# A nanobody against a PRC-barrel domain protein

## The starting interface

The starting design is a nanobody (VHH) that rests its three binding loops, CDR1, CDR2 and CDR3, against helices and an adjoining loop of a PRC-barrel domain-containing protein from Aerosakkonema funiforme. Every structure and effect described here is a computer prediction, not a measurement.

Target sequence: MAFLRIDEFYPNYRKKLFGGDDIKGLAVYASGTDREIGIVLDALVDWDGRFQYLVIDTSSWGFAKKVLLPINSCLVDYEERRVYADGINKQKIQYLPDYYSTEQVDEDYEEQVRLIYEMQDANYLLAEQKQTISYHH

Starting binder sequence: EVQLVESGGGLVQAGGSLRLSCAASGSISGVNMMGWYRQAPGKQRVVVASILGDGYLLYSNSVKGRFTISRDNAKNTVYLQMNSLKPEDTAVYYCWLVTQSRKLYWGQGTQVTVSS

Here is the predicted structure of the unmutated complex.
């Protein structure tokens, strides 16, 4: 099993990692649009406890599914209580694989996520001009 | 149960063009998305272009504006038109397909070599 839920790895993670704040329940917005796409339901970590994915409920955008958002594609803003997801839109959410459990997330699953998140939209010229190294600290 | 066969690779001078084709056959339960990877010697495989089931197009930064992905749904065939080729584009190009049941397939690859 390549991933654990944050609660399985670190049962009291809120108090030790976030000073009482919780990543679960934060609203997720598509960067550059201010459109809410969902809410964080869970976080997945590797065996070293490093965050790899956020589990997002996408019902706010009208999808009946949960998807994985790679942590390196997002910016968590605890002051605003938001997660900003870079490079996501409704077309991508439609074609991302459904998430049900950590056991499902094998190399094929992760590759399907990368086939979508690691790419630019055909008409993404202005977003391509923005630096991807700093979204919303 | 799904076979992908690439063709159209070869040797071309910088600034030239090539058109790759990939035909899918076998027991295809529906196509979710298709696209292309490439892998240069000694490097990791990288995604080049994707076409989603509704026709939405995605490109890597390094090929955007030079490469065009398209497909023929009747033939289950995906194409990659490669223009303004550079030596950095030298790689084995792999076609890939994701089915509606979320199974990922990829082909044997076709070599593209771009000389200076």
């Amino acid at each position: 099993m390549a991933f654990l839920r944050i609660d399985e790895f670190y049962p009291n993670y809120r108090k030790k990692l976030f000073g009482g704040d919780d990543i679960k329940g934060l609203a997720v917005y598509a960067s550059g649009t201010d459109r809410e796409i969902g809410i964080v339901l869970d976080a997945l970590v590797d065996w070293d406890g490093r965050f790899q994915y956020l589990v997002i409920d996408t019902s706010s955008w009208g999808f009946a599914k949960k998807v994985l958002l790679p942590i390196n594609s997002c910016l968590v803003d605890y002051e605003e209580r938001r997660v900003y997801a870079d490079g996501i839109n409704k077309q991508k959410i439609q074609y991302l694989p459904d998430y049900y459990s950590t056991e499902q997330v094998d190399e094929d699953y992760e590759e399907q996520v990368r086939l979508i998140y690691e790419m630019q939209d055909a008409n993404y010229l202005l977003a391509e001009q923005k630096q991807t190294i700093s979204y919303h600290h | 149960e799904v076979q992908l066969v690439e063709s159209g690779g070869g040797l071309v001078q910088a600034g030239g063009s090539l058109r790759l084709s990939c035909a899918a056959s076998g027991s295809i339960s529906g196509v979710n998305m298709m696209g292309w990877y490439r892998q240069a010697p000694g490097k990791q495989r990288v995604v080049v272009a994707s076409i989603l089931g509704d026709g939405y197009l995605l490109y890597s930064n390094s090929v955007k504006g030079r490469f065009t992905i398209s497909r023929d749904n009747a033939k289950n065939t995906v194409y990659l038109q490669m223009n303004s080729l550079k030596p950095e584009d030298t790689a084995v190009y792999y076609c890939w397909l994701v089915t509606q049941s979320r199974k990922l397939y990829w082909g044997q690859g076709t070599q593209v070599t771009v000389s200076s």

Residues are numbered sequentially along each chain, without an antibody scheme. The binder's Asn32, Leu52 and Asp54 gather around target Tyr95, while its Met33, Val47, Leu58 and Trp96 cover a nonpolar patch formed by target Leu115, Ile116 and Met119. The backbone of binder Leu57 and Tyr59 pairs with the target loop at Ala122 and Gln120.

Each round makes substitutions in the reference, meaning the best binder so far, and is judged against it. Substitutions carry forward only when a variant becomes the reference.

## CDR2 and its flanking loops

Round 1. Binder Leu52 touches target Gln91 and Tyr95, and binder Asp54 hydrogen-bonds to that tyrosine. In CDR3, Arg102 bonds with target Tyr95, Leu96 and Gln112 but lies near the target's like-charged Lys65. What follows from tyrosine in place of Leu52, serine in place of Asp54 and leucine in place of Arg102?

Prediction: The variant is far less likely to bind, by the model. It has no reliable placement on the target, so its contacts cannot be read and no one substitution can be blamed.

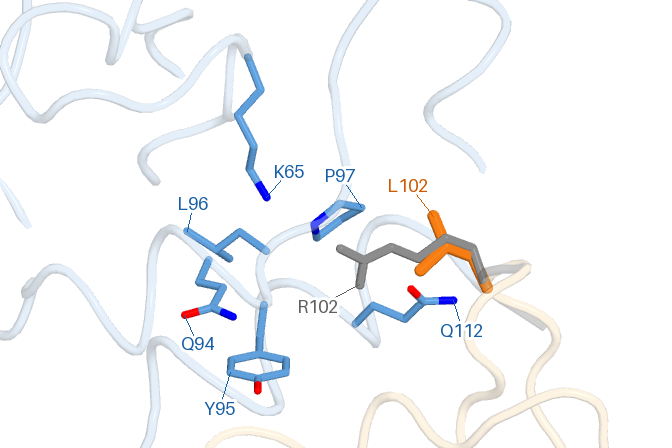
Leucine in place of Arg102, overlaid on the reference pose near target Lys65, Tyr95 and Gln112, with the old side chain gray, the new one orange and target residues blue. In every panel, a dashed line is a polar contact in that particular model; only those that persist from model to model count as bonds in the text.

Round 2. In CDR2, Leu58 lies against target Lys92, Ile116, Met119 and Asp121, and binder Tyr59 pairs backbones with target Gln120. How does the design fare with isoleucine in place of Leu58 and tryptophan in place of Tyr59?

Prediction: Predicted affinity decreases. The binder shifts, its Ile58 keeps only target Met119, and its Trp59 grazes target Ala122 without the backbone bond. Altered branching or added bulk may disturb the fit along the target loop.

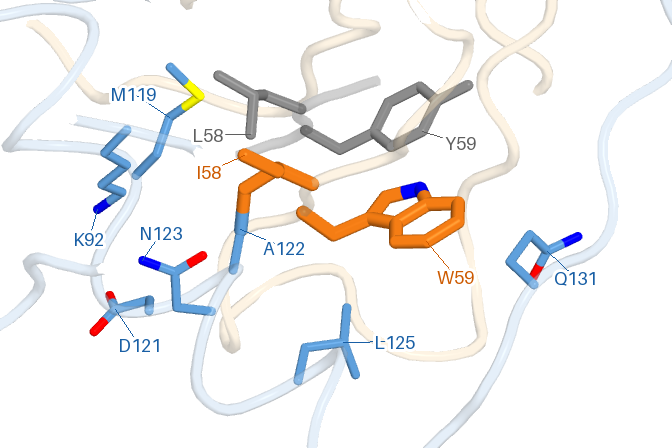
Isoleucine in place of Leu58 and tryptophan in place of Tyr59, with target Lys92, Met119, Asp121 and Ala122.

Round 3. Binder Leu52 rests on target Gln91 and Tyr95. What is the effect of its isomer, isoleucine, in place of Leu52?

Prediction: The predicted effect is strongly negative, and the model finds no dependable pose. Size and hydrophobicity hardly differ, so shape is the likely cause: isoleucine branches at the beta carbon, right beside the backbone, where this site may lack room.

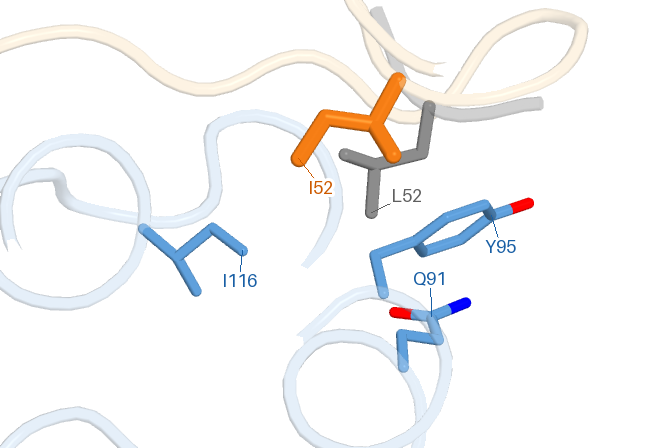
Isoleucine in place of Leu52, with target Gln91, Tyr95 and Ile116.

Round 4. Neither Met34 in CDR1 nor Ser101 in CDR3 makes lasting contact with the target. What comes of alanine in place of Met34 and asparagine in place of Ser101?

Prediction: The variant scores about level with the reference and is not kept. The new residues do not engage the target either, which probably explains the result despite some rearranged contacts elsewhere.

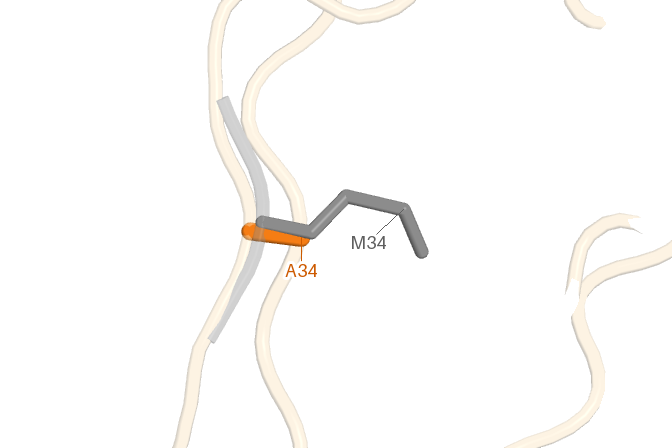
Alanine in place of Met34, with no target residue near enough to draw.

## The polar edges and the nonpolar patch

Round 5. Binder Tyr59 holds target Gln120 through the backbone. In CDR3, Arg102 reaches the backbone of target Tyr95 and Leu96, and Leu104 leans on target Glu111. What happens with aspartate in place of Tyr59 and serine in place of both Arg102 and Leu104?

Prediction: Predicted affinity increases, and this variant becomes the reference. Asp59 keeps the backbone pairing and adds a side-chain hydrogen bond to target Gln120. Ser102 retains only a backbone bond to target Gln112, while Ser104 bonds to target Asp108. Small polar groups may suit these polar edges, and possible repulsion from target Lys65 is gone, but the credit cannot be divided here.

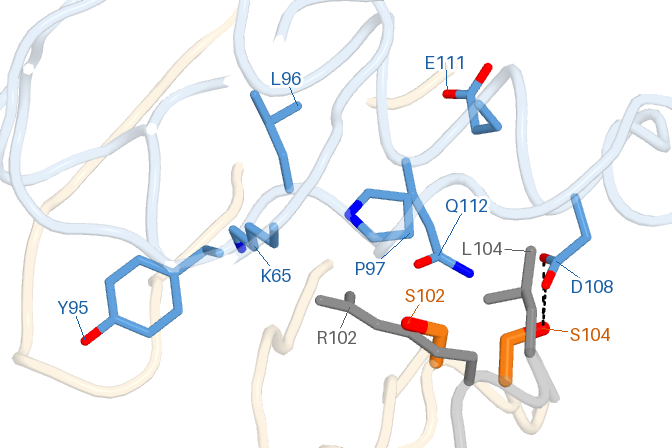
Serine in place of Arg102 and Leu104, with target Lys65, Asp108, Glu111 and Gln112.

Round 6. In the new reference, Ser50 of CDR2 only brushes target Leu115 and Met119. What does valine in place of Ser50 do?

Prediction: The substitution is predicted to improve binding and joins the reference. Val50 packs against both target residues. A small nonpolar side chain probably covers this greasy patch better than a hydroxyl does, outweighing losses elsewhere that include the side-chain bond from binder Asp59 to target Gln120.

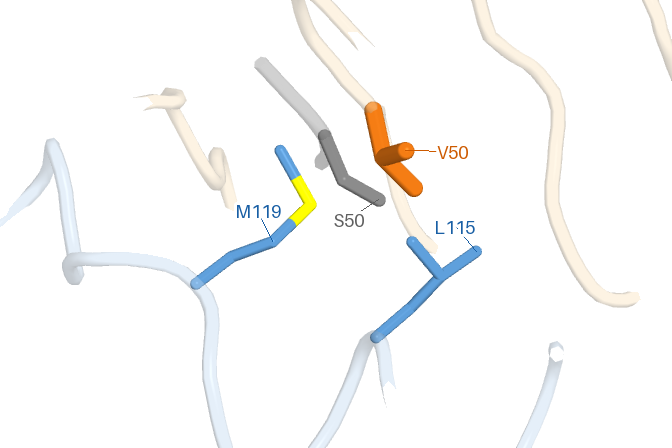
Valine in place of Ser50, with target Leu115 and Met119.

Round 7. Binder Leu52 now contacts target Tyr95 and Ile116, binder Asp54 bonds to target Gln91 and Tyr95, and binder Leu58 meets target Met119. What results from tryptophan in place of Leu52, leucine in place of Asp54 and proline in place of Leu58?

Prediction: The variant scores far below the reference. It docks differently, with Trp52 extending to target Asn123, Tyr124 and Leu125, Leu54 hardly reaching target Tyr95, and Pro58 landing on target Tyr135. Extra bulk, lost hydrogen bonds and proline's constrained backbone could each contribute. New contacts in a different pose need not signal a better fit.

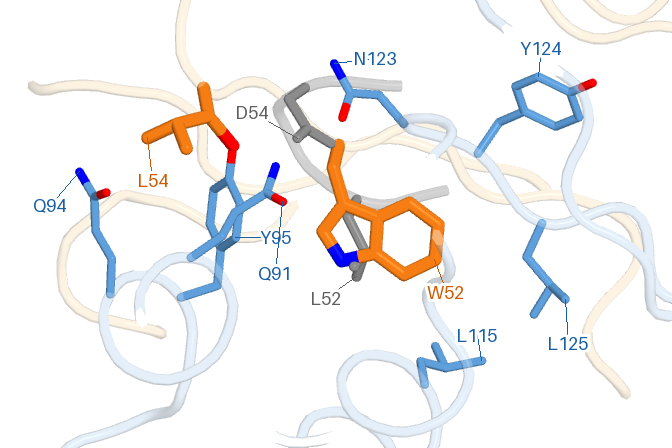
Tryptophan in place of Leu52 and leucine in place of Asp54, with target Tyr95, Leu115, Asn123 and Tyr124.

Round 8. Binder Asp59 pairs its backbone with that of target Gln120. How does the original tyrosine, in place of Asp59, compare?

Prediction: Predicted affinity decreases. The backbone pairing survives, but binder Asn61 loses a hydrogen bond to target Gln120. The side chain evidently matters even where the direct bond uses the backbone, and this edge may prefer an acidic group to an aromatic ring.

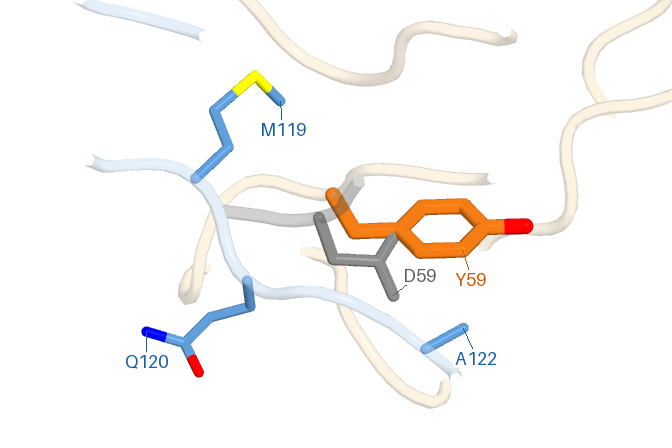
Tyrosine in place of Asp59, with target Met119, Gln120 and Ala122.

Round 9. Gln100 in CDR3 has no regular partner on the target. What is the effect of glycine in place of Gln100?

Prediction: Predicted affinity is essentially unchanged, and the reference stands. Gly100 also lacks a partner. Elsewhere, some bonds to target Tyr95 disappear while contacts with the target loop grow, and the glutamine side chain seems dispensable overall.

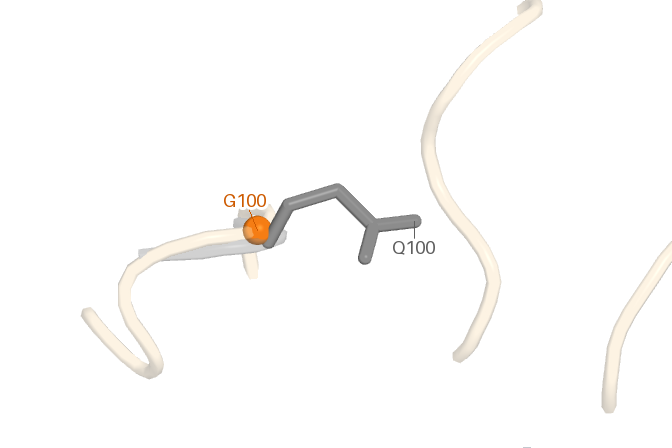
Glycine in place of Gln100, with no target residue within drawing range.

## CDR1 and CDR2 against the target helices

Round 10. Met33 in CDR1 lies on target Gln112 and Ile116, and Leu58 in CDR2 on target Met119. What follows from histidine in place of Met33 and glutamine in place of Leu58?

Prediction: The pair is predicted to impair binding severely, and no trustworthy pose emerges. Both substitutions put polar groups where nonpolar side chains cover the target's hydrophobic patch. That is a plausible cause, though their separate effects are unknown.

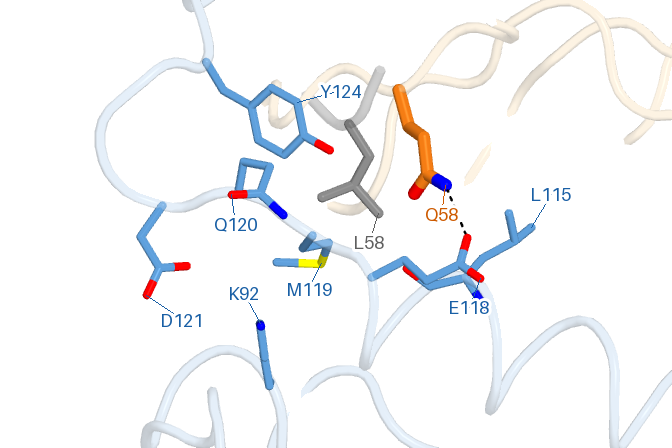
Glutamine in place of Leu58, with target Leu115, Glu118, Met119 and Gln120.

Round 11. Binder Val50 covers target Leu115 and Met119, binder Gly55 has no stable contact, and binder Asp59 pairs with target Gln120. What happens with serine in place of Val50, aspartate in place of Gly55 and tyrosine in place of Asp59?

Prediction: The predicted effect is negative. Ser50 loses target Met119, Asp55 finds no partner, and Tyr59 keeps the backbone bond. Binder Asp54 also lets go of target Tyr95. Rounds 6 and 8 suggest that the two reversions could account for the decline, leaving the role of Asp55 open.

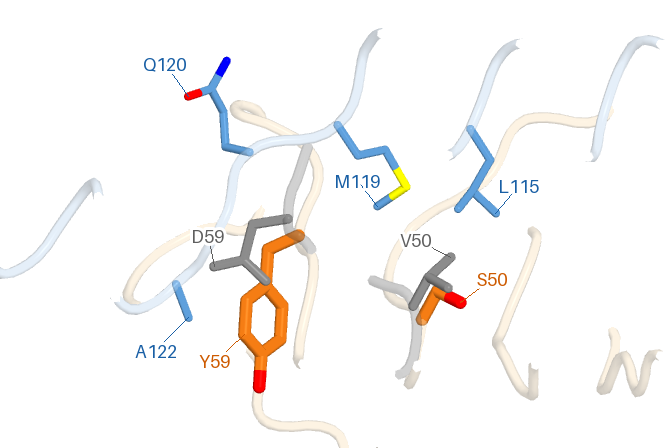
Tyrosine in place of Asp59 and serine in place of Val50, with target Leu115, Met119, Gln120 and Ala122.

Round 12. Binder Leu52 sits against target Tyr95 and Ile116. How does the design respond to arginine in place of Leu52?

Prediction: Predicted affinity decreases sharply, and the model cannot place the binder with confidence. A long, charged side chain is probably costly to bury against an aromatic ring and a hydrocarbon side chain.

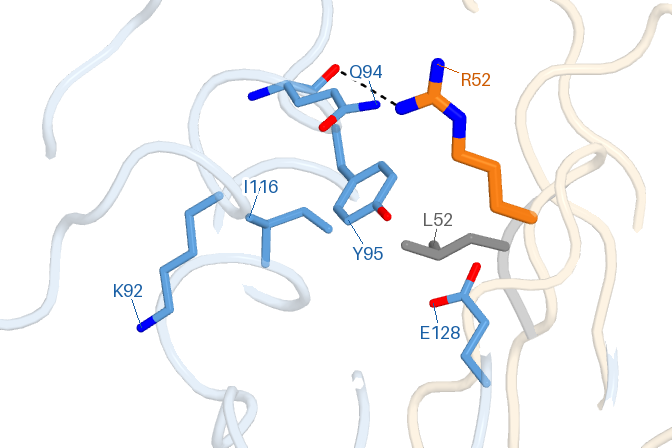
Arginine in place of Leu52, with target Lys92, Tyr95 and Ile116.

Round 13. Besides binder Leu52 on target Tyr95 and Ile116, and binder Asp59 on target Gln120, the reference has Ser102 lightly touching target Pro97 and Gln112. What comes of phenylalanine in place of Leu52, tyrosine in place of Asp59 and arginine in place of Ser102?

Prediction: By the model, the variant is about as likely to bind as the reference, which stays. Phe52 keeps leucine's partners, Tyr59 keeps the backbone bond, and Arg102 hydrogen-bonds to target Gln112 and the backbone of target Tyr95. Since Tyr59 alone is unfavorable, Phe52 or Arg102 may compensate. Phenylalanine may fit because, like leucine, it is nonpolar and unbranched at the beta carbon.

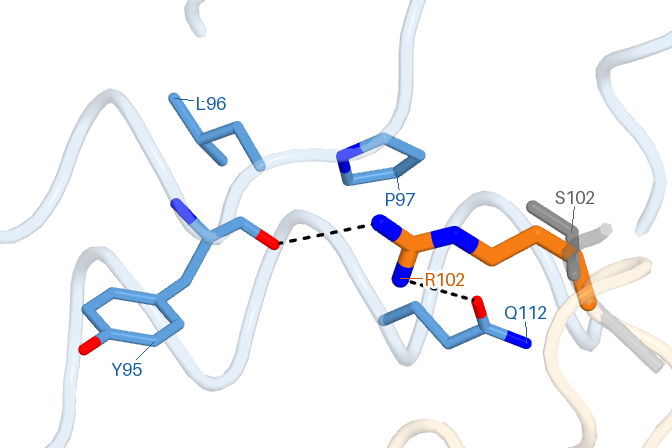
Arginine in place of Ser102, with target Tyr95, Leu96, Pro97 and Gln112.

Round 14. The binder's Asn32 and Asp54 both hydrogen-bond to target Tyr95, and its Val50 rests on target Leu115 and Met119. What results from phenylalanine in place of Asn32, isoleucine in place of Val50 and tryptophan in place of Asp54?

Prediction: The model rates binding as far less likely and leaves the pose uncertain. All three side chains grow, and two lose their small polar groups, so crowding or lost bonds may be responsible. No single substitution is isolated.

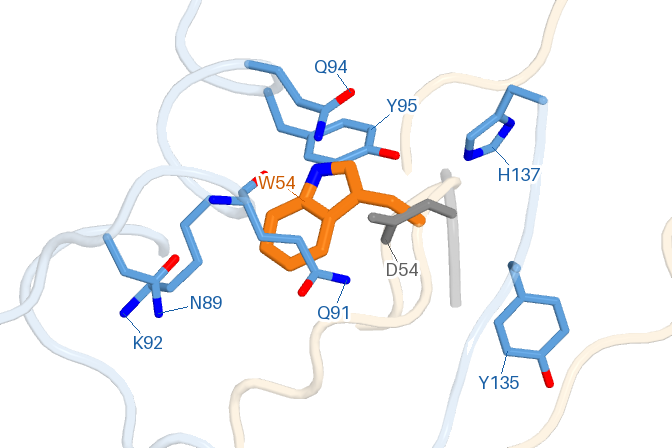
Tryptophan in place of Asp54, overlaid on the reference pose near target Gln91, Lys92 and Tyr95.

## The target loop and the CDR1 rim

Round 15. Binder Asp59 meets the target loop through its backbone bond to Gln120. What does leucine in place of Asp59 do?

Prediction: The variant scores below the reference. Leu59 preserves that bond and adds contact with target Ala122, but binder Asn61 again loses its bond to target Gln120. Leucine branches as aspartate does, so the missing carboxylate is a likelier explanation than shape.

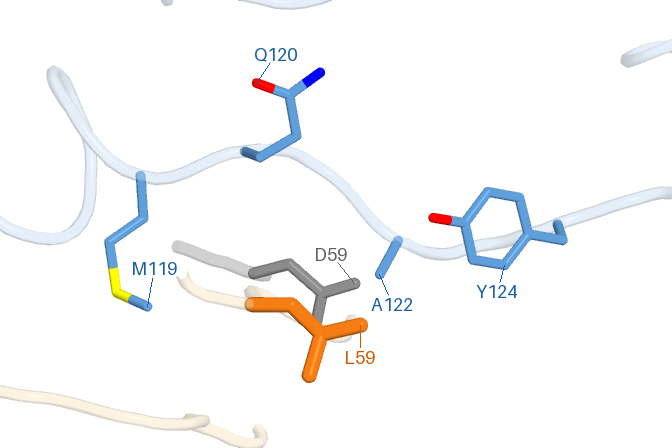
Leucine in place of Asp59, with target Gln120, Ala122 and Tyr124.

Round 16. Binder Leu57 pairs backbones with target Ala122, binder Leu58 contacts target Met119, and binder Ser102 skims target Pro97 and Gln112. How does the design fare with tyrosine in place of Leu57, glutamine in place of Leu58 and histidine in place of Ser102?

Prediction: Together they are predicted to impair binding. The binder shifts, and Tyr57 lacks the backbone pairing. Gln58 bonds to the backbone of target Glu118 and Gln120, and His102 to target Gln112, but these gains apparently do not repay the disturbed alignment of CDR2.

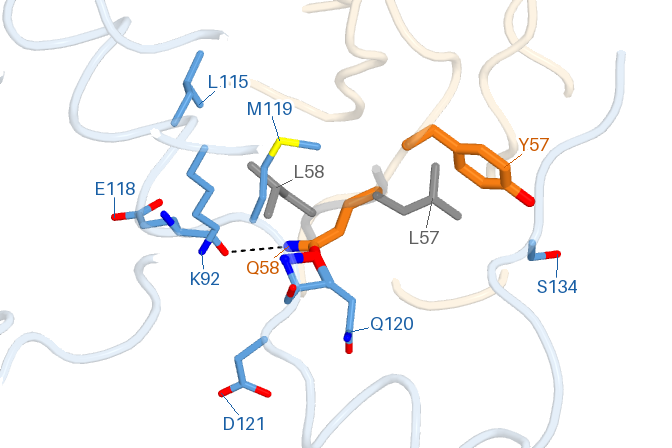
Glutamine in place of Leu58 and tyrosine in place of Leu57, with target Glu118, Met119 and Gln120.

Round 17. Asn32 in CDR1 lies against target Tyr95 and hydrogen-bonds to its backbone. What is the effect of glycine in place of Asn32?

Prediction: Predicted affinity decreases. Gly32 scarcely reaches the tyrosine and has no side chain to make the bond. Asparagine probably serves as a polar anchor, and glycine may also loosen the loop.

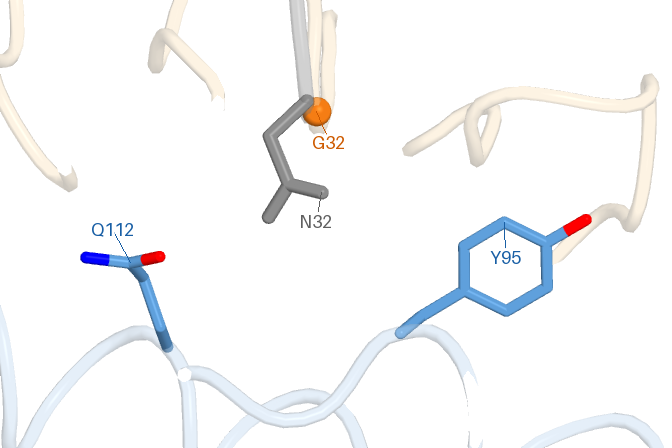
Glycine in place of Asn32, with target Tyr95 and Gln112.

Round 18. Ile28 in CDR1 has no persistent target contact, while Asp59 in CDR2 pairs backbones with target Gln120. What follows from leucine in place of Ile28 and glutamate in place of Asp59?

Prediction: The predicted effect is positive, and the variant becomes the reference. Glu59 keeps the backbone bond, packs against target Ala122 and Tyr124, and hydrogen-bonds to that tyrosine. Leu28 has no steady partner. Glutamate's longer reach with the same charge is the likelier explanation, although neither substitution is tested alone.

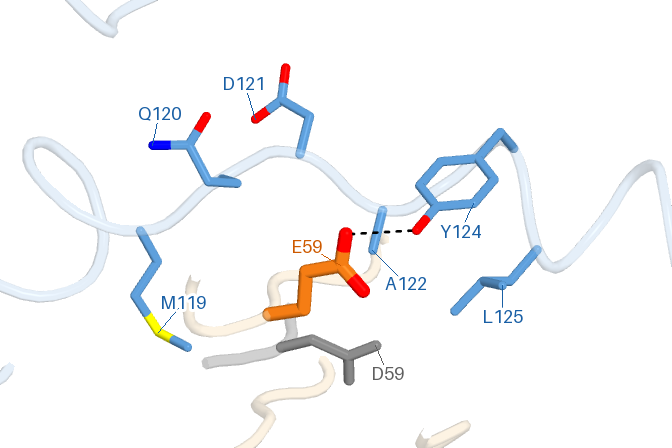
Glutamate in place of Asp59, with target Gln120, Ala122 and Tyr124.

## The whole interface

The design from round 18 is the best overall, with predicted affinity far above that of the start. It carries leucine in place of Ile28, valine in place of Ser50, glutamate in place of Tyr59, and serine in place of both Arg102 and Leu104.

Final binder sequence: EVQLVESGGGLVQAGGSLRLSCAASGSLSGVNMMGWYRQAPGKQRVVVAVILGDGYLLESNSVKGRFTISRDNAKNTVYLQMNSLKPEDTAVYYCWLVTQSSKSYWGQGTQVTVSS

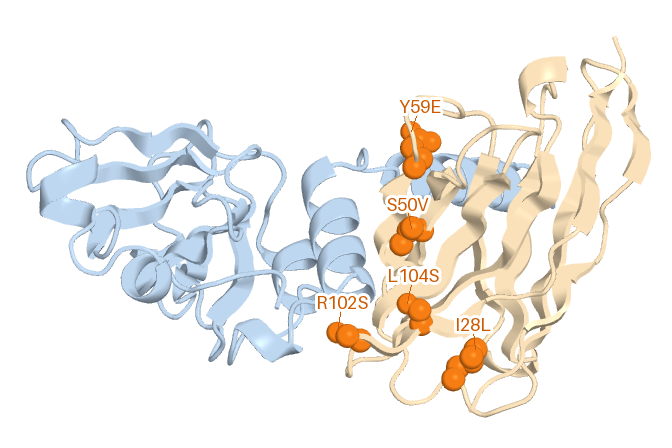
The final complex, with the target pale blue, the binder pale orange and side chains that differ from the start as orange spheres.

The predictions favor a nonpolar center with a hydrogen-bonding rim. The binder's Met33, Val47, Val50, Leu58 and Trp96 cover target Leu115, Ile116 and Met119, with valine preferred over serine at position 50. Binder position 52, against target Tyr95 and Ile116, favors leucine, with phenylalanine tolerated in one combination. Beside it, the binder's small polar Asn32 and Asp54 hold target Tyr95.

Along the target loop, the favored designs keep the backbone pairing of binder positions 57 and 59, and binder Tyr56 bonds to target Asn89 and Asp121. An acidic side chain does best at position 59, probably glutamate. In CDR3, serines at 102 and 104 bond to target Gln112 and Asp108, though their individual value is unresolved and arginine remains plausible at 102.

The predictions argue against isoleucine or arginine at binder position 52, tyrosine or leucine at 59, and glycine at 32. With less certainty, because the evidence comes from combined substitutions, they also discourage large nonpolar residues at 32 and 54 and replacing Met33, Leu57 or Leu58.